Nanobody design against glutamate-ammonia-ligase adenylyltransferase

Target, glutamate-ammonia-ligase adenylyltransferase from Pseudomonadota (possibly a single domain): MIAHPEWLTELESQPPQADEWQHYAAWLQEALCNVSDEAGLMRELRLFRRRIMVRIAWAQTLALVTEESILQQLSYLAETLIVAARDWLYDACCREWERRAMRRAKRNRC

Starting nanobody binder, numbered sequentially along the chain: EVQLVESGGGLVQAGGSLRLFCAASGFTLSDAMMAWLRQAPGKRREWVALITRNGSTVYADSVKDRFTISRDNAKNTVSLQMNSLKPEDTAIYFCARESGLLYDLWGQGTQVTVSS

A model of the two together, with the target as the first chain:
Amino acid sequence: MIAHPEWLTELESQPPQADEWQHYAAWLQEALCNVSDEAGLMRELRLFRRRIMVRIAWAQTLALVTEESILQQLSYLAETLIVAARDWLYDACCREWERRAMRRAKRNRC
Amino acid sequence: EVQLVESGGGLVQAGGSLRLFCAASGFTLSDAMMAWLRQAPGKRREWVALITRNGSTVYADSVKDRFTISRDNAKNTVSLQMNSLKPEDTAIYFCARESGLLYDLWGQGTQVTVSS
């Protein structure tokens, strides 16, 4: 939290809500939109995890949400990170397969 | 000057439908994540629906399958189609632009009142 003072501003202006885990995928996709390599992917995933963990800790400390909601948010965060990594890597693999298929196909495209 | 202007609010009977519009000026709406939020009397402002730059949508559980967020890039507007309205949906509805985890631009809001 101290290393990212802007996160305190975020917490104060937009306090955590019980159902904000539904935003996680959209927020993470925005963070990943300009990532071009695996090193960047890992860095953004780690930063996102830390940023959401701070929000969860804030909500828990101030009793803004229930303990059950805290456990749900942790579970959804983990799932969101895994799915985003898999989807990103899958898309990278698909682009490489398309490039290879295009080079091998001489002019016979469907 | 950058602004958001909501419209389409009003009084509607329970079970009815209403469509809200949000017009953006001073920026290209499709370059941003956009959201609808609402604030009922005596309650905190809560998000309702989100549309990402690539068109993906997310909804709060309380409105899922009843509300639809959509974007018209030609008109630079985002809209919220609200079906099967309930008295609990009564609130001031706000359009907002998201930047990171923050809403950095807000409209003034439009009142929606659902009567039984």

Every structure and every effect on binding described here was computed, not measured.

Mutant 1. Arg53Lys + Leu101His changed the binder's CDR2 and CDR3 loops. The starting design, which served as the running best, had no reliable placement on the target, so neither old residue had known contacts. The mutant was predicted to bind on par with it and was not kept. Its placement was just as uncertain.

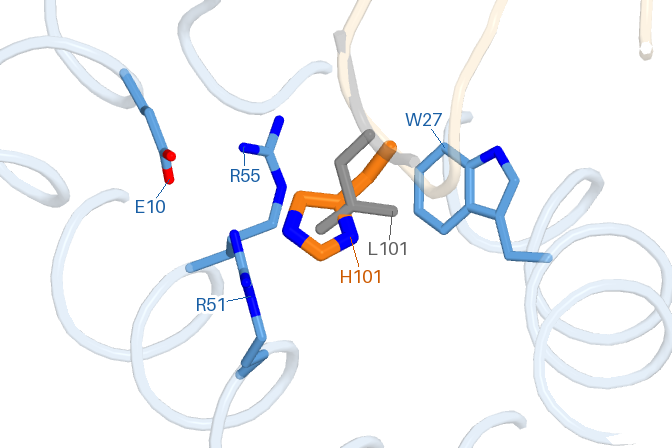
Leu101His near target Glu10, Trp27, Arg51 and Arg55, with the old side chain gray, the new one orange and target residues blue. The close-ups each come from a single predicted structure, whose polar contacts are dashed; only those that persist from model to model count as bonds in the text.

Mutant 2. Glu98Ser + Tyr103Glu replaced two CDR3 residues with no established contacts. The pair was predicted to reduce affinity and was dropped. It removed an aromatic ring and moved a negative charge along the loop, but no dependable complex emerged to explain the loss.

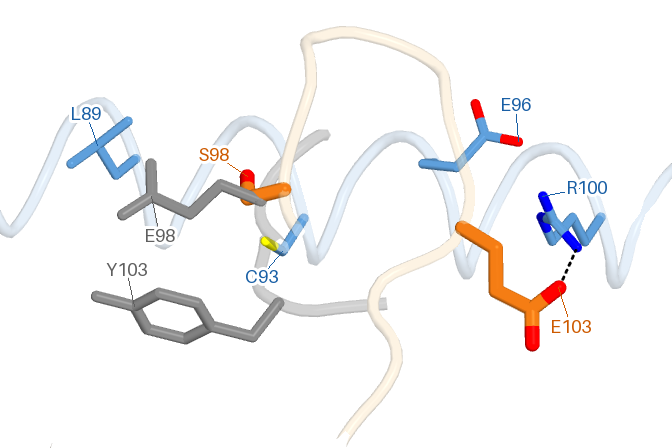
Tyr103Glu + Glu98Ser with target Leu89, Cys93, Glu96 and Arg100, the old binder overlaid on the new pose.

Mutant 3. Leu102Tyr + Tyr103Phe altered neighboring CDR3 residues whose target partners were unknown. The calculation pointed to a loss in affinity, and the starting design stayed. Adding a ring at one position and removing a hydroxyl at the next left the binding mode unresolved.

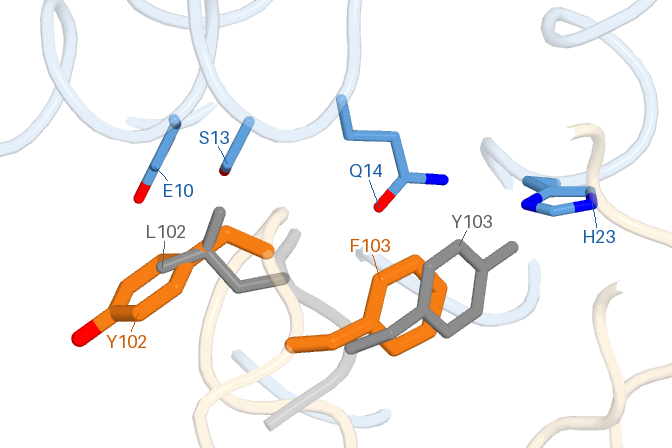
Leu102Tyr + Tyr103Phe near target Glu10, Ser13, Gln14 and His23.

Mutant 4. Arg53Ile + Val58Thr changed two CDR2 residues, again without known contacts. With these changes, predicted binding went down, and neither was kept. The binder still had no settled position, so the cause could not be traced.

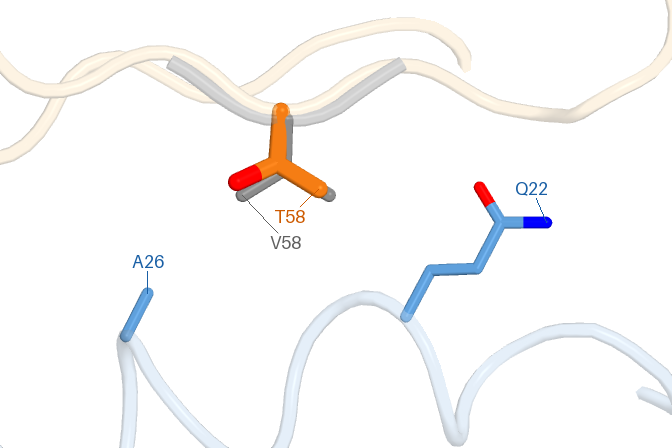
Val58Thr near target Gln22 and Ala26.

Mutant 5. Leu101Met + Leu102Val replaced two adjacent CDR3 leucines with no assigned partners. The mutant was predicted to bind far more tightly and became the running best. The binder now had a well-defined position, with Met101 nestled among target Trp27, Phe48, Arg51, Ile52 and Arg55, and Val102 against target Glu10 and Gln14. Methionine's flexible, unbranched chain may have fitted between those rings and aliphatic chains better than forked leucine, though this mutant alone could not separate the two changes.

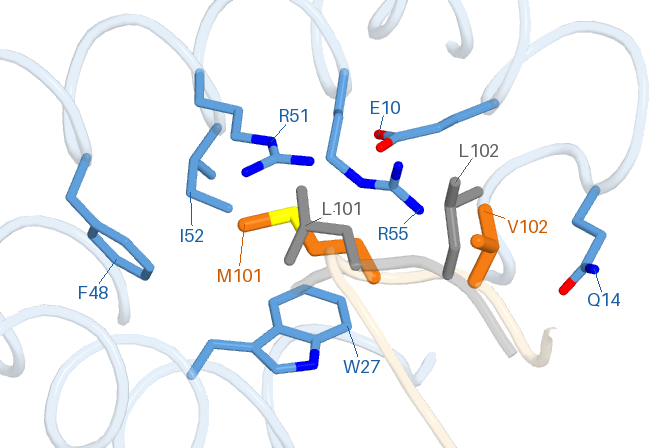
Leu101Met + Leu102Val with target Glu10, Gln14, Trp27, Phe48, Arg51, Ile52 and Arg55.

Mutant 6. Leu29Val + Val102Leu changed a CDR1 residue with no lasting target contact and the CDR3 valine beside target Glu10 and Gln14. The pair was affinity-neutral in the model and was not kept. Val29 made no lasting contact either, Leu102 met the same partners as valine, and binder Met33 lost touch with target Trp27. Since leucine could return to position 102 at no evident cost, Met101 probably accounted for the previous gain.

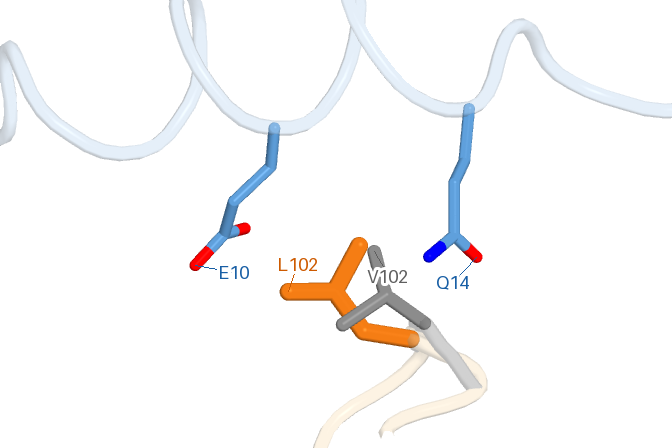
Val102Leu beside target Glu10 and Gln14.

Mutant 7. Thr52Ala + Arg53Ile lay in CDR2. Thr52 had only grazed target Ala26 and Glu30, while Arg53 lay against Glu30 with a salt bridge and a backbone hydrogen bond. The prediction was a gain in affinity, and both changes were carried forward. Ala52 packed against target Ala26, and Ile53 against Glu30 without the polar bonds. Binder Met33, Trp47 and Asn54 gained contacts with target Ala26, Asp19 and Gln29, respectively. The smaller side chains may have let the loop settle closer to the helix, outweighing the lost salt bridge. Arg53Ile had also been in mutant 4, so its partner change or background evidently mattered.

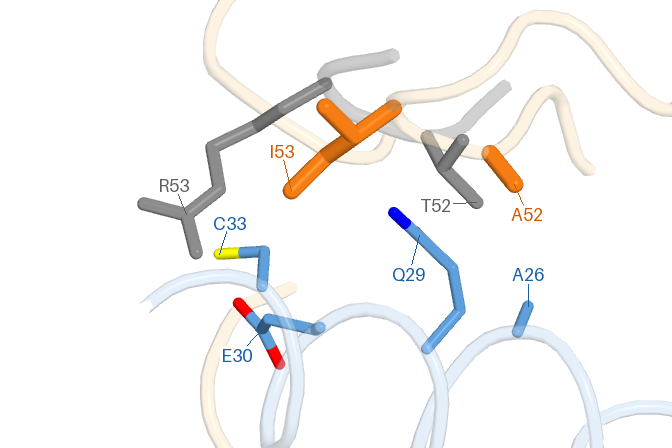
Arg53Ile + Thr52Ala with target Ala26, Gln29, Glu30 and Cys33.

Mutant 8. Met33Ile + Val102Leu replaced the CDR1 methionine lying on target Ala26, Trp27 and Glu30, and the valine against target Glu10 and Gln14. Predicted binding went up, making this the running best. Both new residues kept their predecessors' partners. Binder Leu50 gained packing with target Ala26, and binder Tyr59 a backbone hydrogen bond to target Gln22. Three binder-to-target contacts disappeared: Arg45 to Gln17, Trp47 to Asp19, and Glu98's packing on Trp27. Val102Leu had shown no benefit in mutant 6, so the more rigid Ile33 was the likelier contributor, perhaps by adjusting how the binder sat.

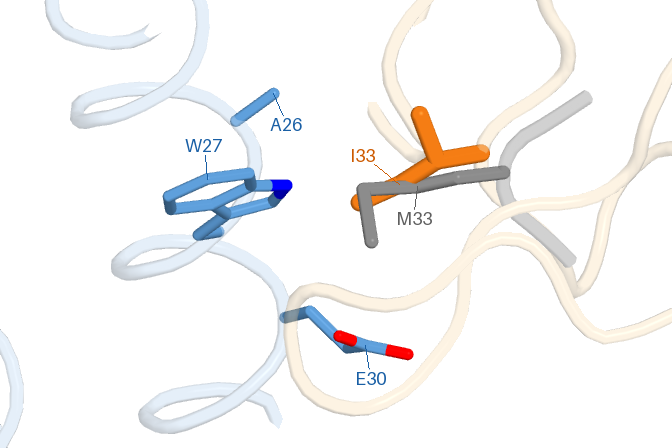
Met33Ile against target Ala26, Trp27 and Glu30.

Mutant 9. Glu98Asp + Tyr103Phe made two conservative CDR3 changes. Glu98 had hydrogen-bonded to target His23 and Trp27, and Tyr103 had a backbone hydrogen bond to target Gln14. The mutant was predicted to bind far more loosely than the running best and was discarded. It could no longer be placed reliably. Aspartate, one carbon shorter, may have failed to reach both rings, although the missing tyrosine hydroxyl could also have mattered.

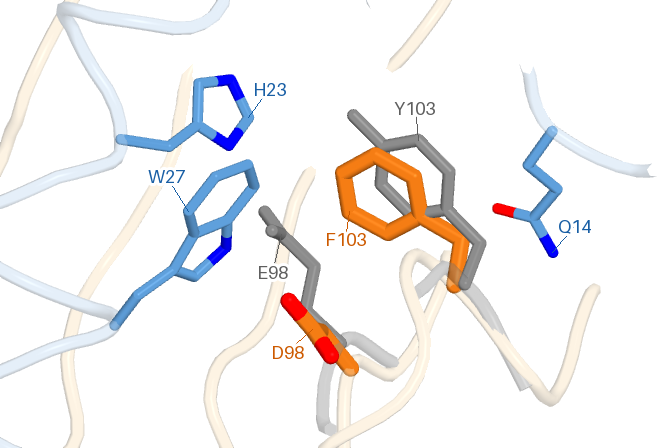
Glu98Asp + Tyr103Phe overlaid on the earlier design's pose, with target Gln14, His23 and Trp27.

Mutant 10. Ile33Asn + Asn54His replaced the isoleucine on target Ala26, Trp27 and Glu30, and the CDR2 asparagine on target Gln29. The pair reduced modelled affinity and was dropped. His54 still met Gln29, but Asn33 traded its packing for a hydrogen bond to the Ala26 backbone. Binder Trp47 and Glu98 gained contacts, while the binder-to-target links from Ile53 to Cys33, Tyr59 to Gln22 and Gly100 to Arg51 were lost. A polar amide was probably a poor substitute for nonpolar coverage of this patch.

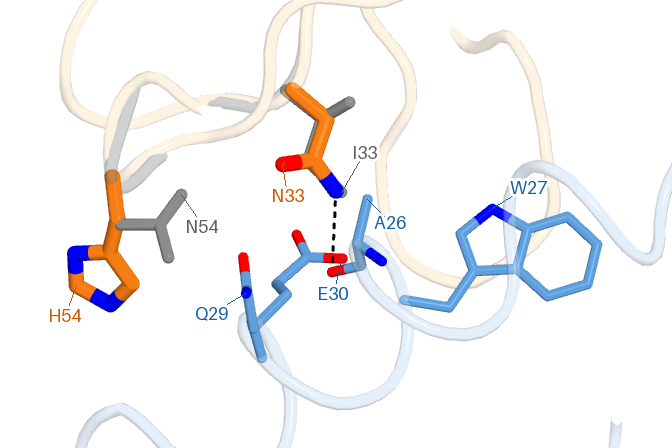
Ile33Asn + Asn54His with target Ala26, Trp27, Gln29 and Glu30.

Mutant 11. Leu50Thr + Met101Gln changed the CDR2 leucine on target His23 and Ala26, and the methionine among target Trp27, Phe48, Arg51 and Ile52. The calculation indicated a large loss in affinity, and the running best stood. No trustworthy pose remained. Glutamine is about as long as methionine, but burying its amide in a largely nonpolar pocket would be costly. The smaller Thr50 may have given up packing as well.

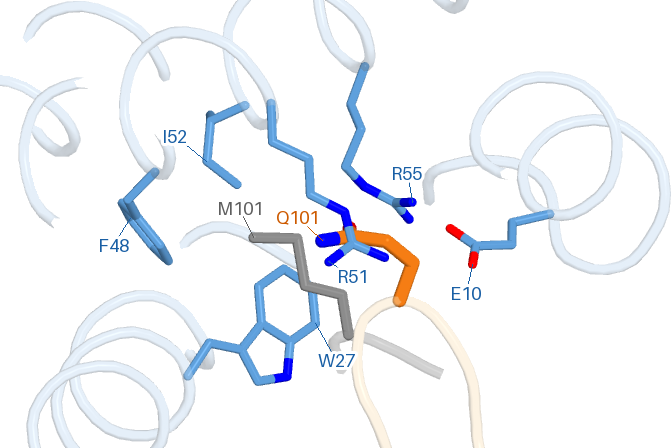
Met101Gln overlaid on the earlier design's pose, with target Trp27, Phe48, Arg51, Ile52 and Arg55.

Mutant 12. Ile33Met + Val58Ile restored the original residue facing target Ala26, Trp27 and Glu30, and enlarged the CDR2 valine on target Gln22. Predicted binding went down, so neither change was kept. Both positions held their partners, and binder Trp47, Glu98 and Ser99 gained contacts. However, binder Ile53 left target Cys33, and the Leu50 and Tyr59 contacts gained in mutant 8 vanished. That reversal supported a preference for isoleucine at position 33, though Ile58 may have shared the responsibility.

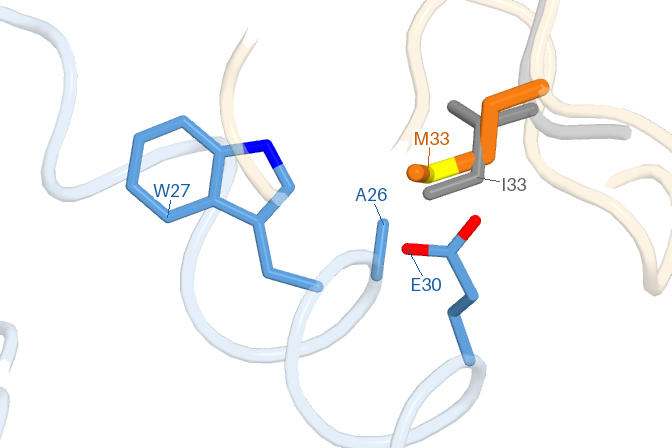
Ile33Met against target Ala26, Trp27 and Glu30.

Mutant 13. Ser99Arg + Leu102Arg put two positive charges into CDR3, where Ser99 had brushed target Glu30 and Leu102 had rested on target Glu10 and Gln14. Predicted binding was on par with the running best, which was retained. Arg99 hardly engaged Glu30, while Arg102 packed against Glu10 and formed a salt bridge with it, but lost Gln14. The ion pair may only have repaid the lost packing and the cost of shedding water.

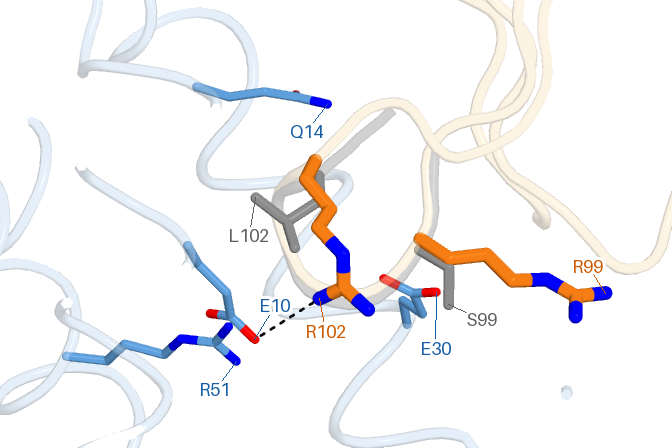
Leu102Arg + Ser99Arg with target Glu10, Gln14, Glu30 and Arg51.

Mutant 14. Asn54Ser + Ser99Tyr shrank the residue on target Gln29 and enlarged the one just touching target Glu30. The pair was predicted to be affinity-neutral and was not adopted. Ser54 nearly lost touch with Gln29, while Tyr99 packed against Glu30. Either the two effects cancelled or neither contact counted for much.

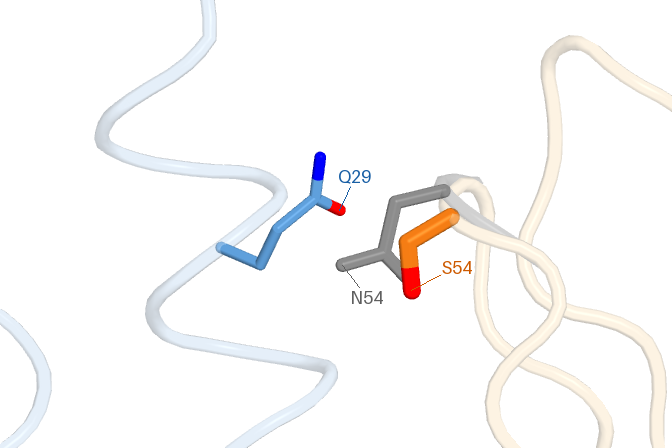
Asn54Ser beside target Gln29.

Mutant 15. Ser99Gly + Tyr103Leu changed the serine at the edge of target Glu30 and the tyrosine whose backbone hydrogen-bonded to target Gln14. The prediction was a large loss in affinity, and the mutant was set aside. Its position on the target became uncertain. Glycine's flexibility, the loss of the ring, or both may have disturbed the shape of CDR3.

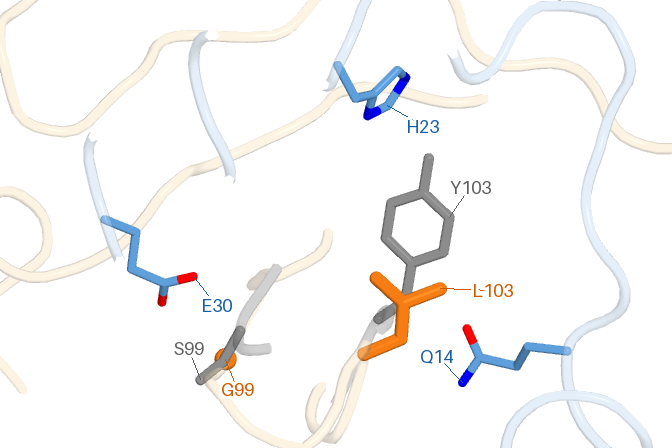
Tyr103Leu + Ser99Gly overlaid on the earlier design's pose, with target Gln14, His23 and Glu30.

Mutant 16. Leu102Phe + Tyr103Arg replaced the leucine on target Glu10 and Gln14 and the tyrosine bonded to Gln14. Predicted binding fell sharply, and the running best was unchanged. Both positions kept those contacts. Binder Trp47 gained a hydrogen bond to target His23, while binder Ile53 and Tyr59 lost their links to target Cys33 and Gln22. These shifts did not readily explain so large a drop.

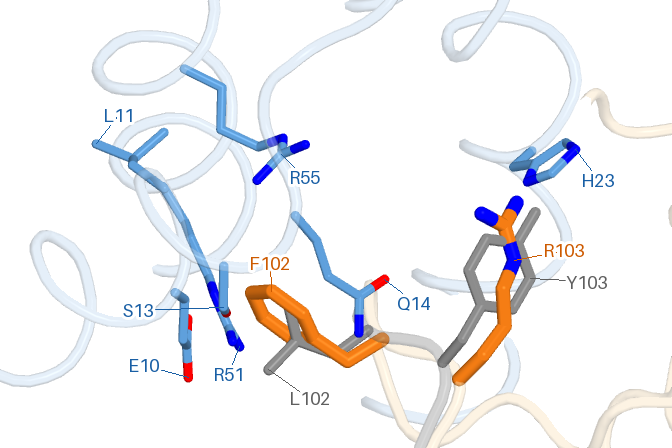
Leu102Phe + Tyr103Arg with target residues including Glu10, Gln14, His23, Arg51 and Arg55.

Mutant 17. Ile53Arg + Gly100Glu changed the isoleucine on target Glu30 and Cys33, and the CDR3 glycine whose backbone hydrogen-bonded to target Glu30 and Arg51. The mutant was predicted to bind more loosely and was not kept. Arg53 preserved the packing but did not recover its earlier salt bridge. Glu100 kept the backbone bonds and paired with target Arg51, yet also sat close to the negative Glu30. That repulsion may have outweighed the new ion pair, and the return of Arg53 may have added to the cost.

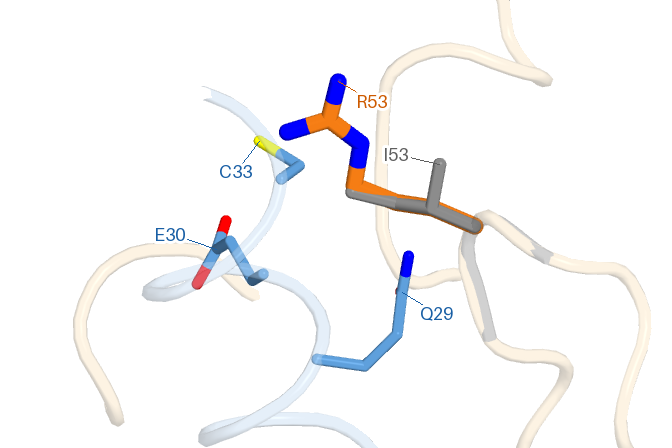
Ile53Arg with target Gln29, Glu30 and Cys33.

Mutant 18. Glu98Trp + Tyr103Glu replaced the glutamate bonded to target His23 and Trp27 and the tyrosine bonded to target Gln14. The pair greatly reduced computed affinity and was discarded. No reliable complex was obtained. Tryptophan is bulky and cannot accept hydrogen bonds as a carboxylate does, and Glu103 removed the tyrosine ring, so either change could have been responsible.

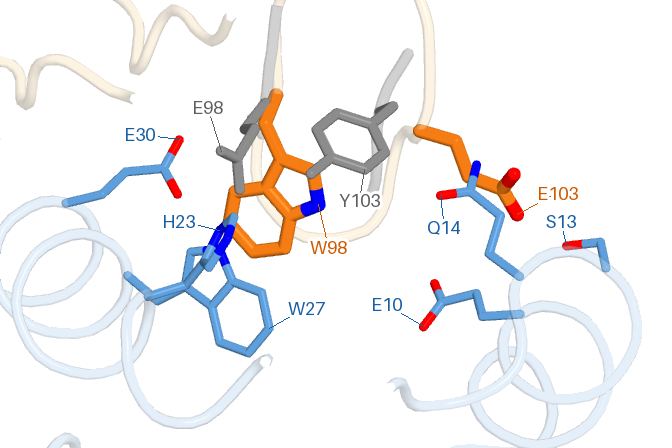
Glu98Trp + Tyr103Glu overlaid on the earlier design's pose, with target residues including Gln14, His23 and Trp27.

Mutant 19. Leu50Asp + Tyr103Leu changed the leucine on target His23 and Ala26 and, again, the tyrosine bonded to target Gln14. The calculation indicated a large loss in affinity, and neither change was kept. Asp50 hydrogen-bonded to His23 but gave up leucine's packing, while Leu103 kept the backbone bond and also packed against Gln14. The binder-to-target links from Ile53 to Cys33, Tyr59 to Gln22 and the hydrogen bond from Glu98 to His23 were lost. Asp50 may have competed with Glu98 for the histidine while bringing a charge onto a nonpolar patch, though Tyr103Leu had also been part of the predicted loss in mutant 15.

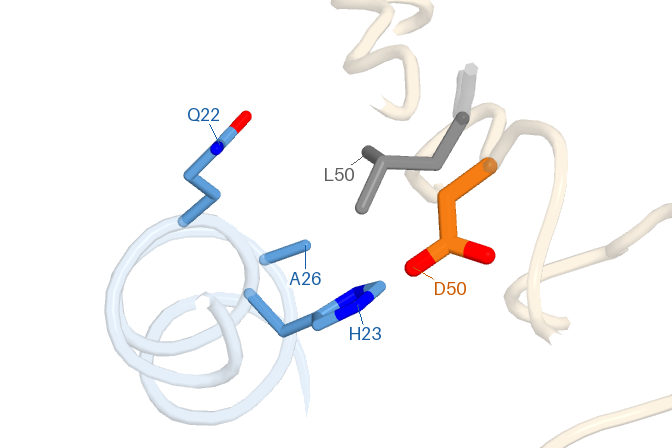
Leu50Asp with target Gln22, His23 and Ala26.

The best design overall was mutant 8, which differed from the start by Met33Ile + Thr52Ala + Arg53Ile + Leu101Met. It had a well-defined modelled interface and was predicted to bind far more tightly than the starting nanobody.

Its sequence: EVQLVESGGGLVQAGGSLRLFCAASGFTLSDAIMAWLRQAPGKRREWVALIAINGSTVYADSVKDRFTISRDNAKNTVSLQMNSLKPEDTAIYFCARESGMLYDLWGQGTQVTVSS

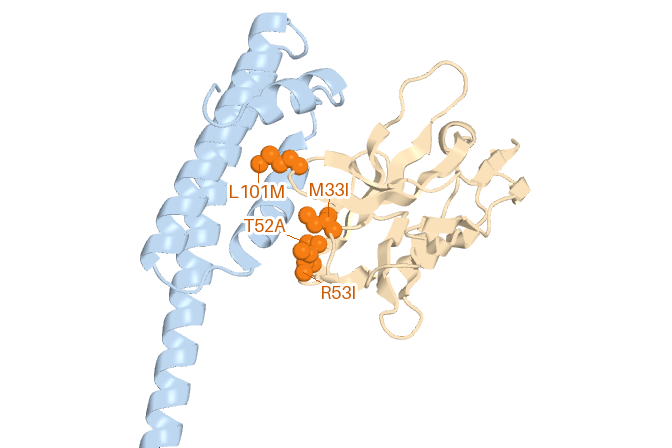
The whole final complex, with the target pale blue, the binder pale orange and side chains that differ from the start shown as orange spheres.

The predictions favored a flexible, nonpolar methionine at binder position 101, filling the pocket of target Trp27, Phe48, Arg51 and Ile52. Along the target helix from Gln22 to Cys33, they favored compact aliphatic side chains: binder Ile33, Leu50, Ala52 and Ile53, with Trp47 and Val58 alongside. The main polar links came from binder Glu98 to target His23 and Trp27, and from backbone hydrogen bonds joining binder Tyr59 to target Gln22, Gly100 to Glu30 and Arg51, and Tyr103 to Gln14. Binder positions 54 and 99 looked more tolerant, and position 102 accepted valine, leucine or arginine.

The predictions disfavored polar or charged replacements at binder positions 33, 50 and 101, and an acid at position 100 beside target Glu30. Every mutant that replaced binder Glu98 or Tyr103 also fared worse, although Glu98 was never changed without Tyr103, and the contacts did not explain the apparent need for tyrosine. All changes came in pairs, so these preferences remained inferences. Overall, the models favored close nonpolar packing and an undisturbed CDR3 shape over added salt bridges.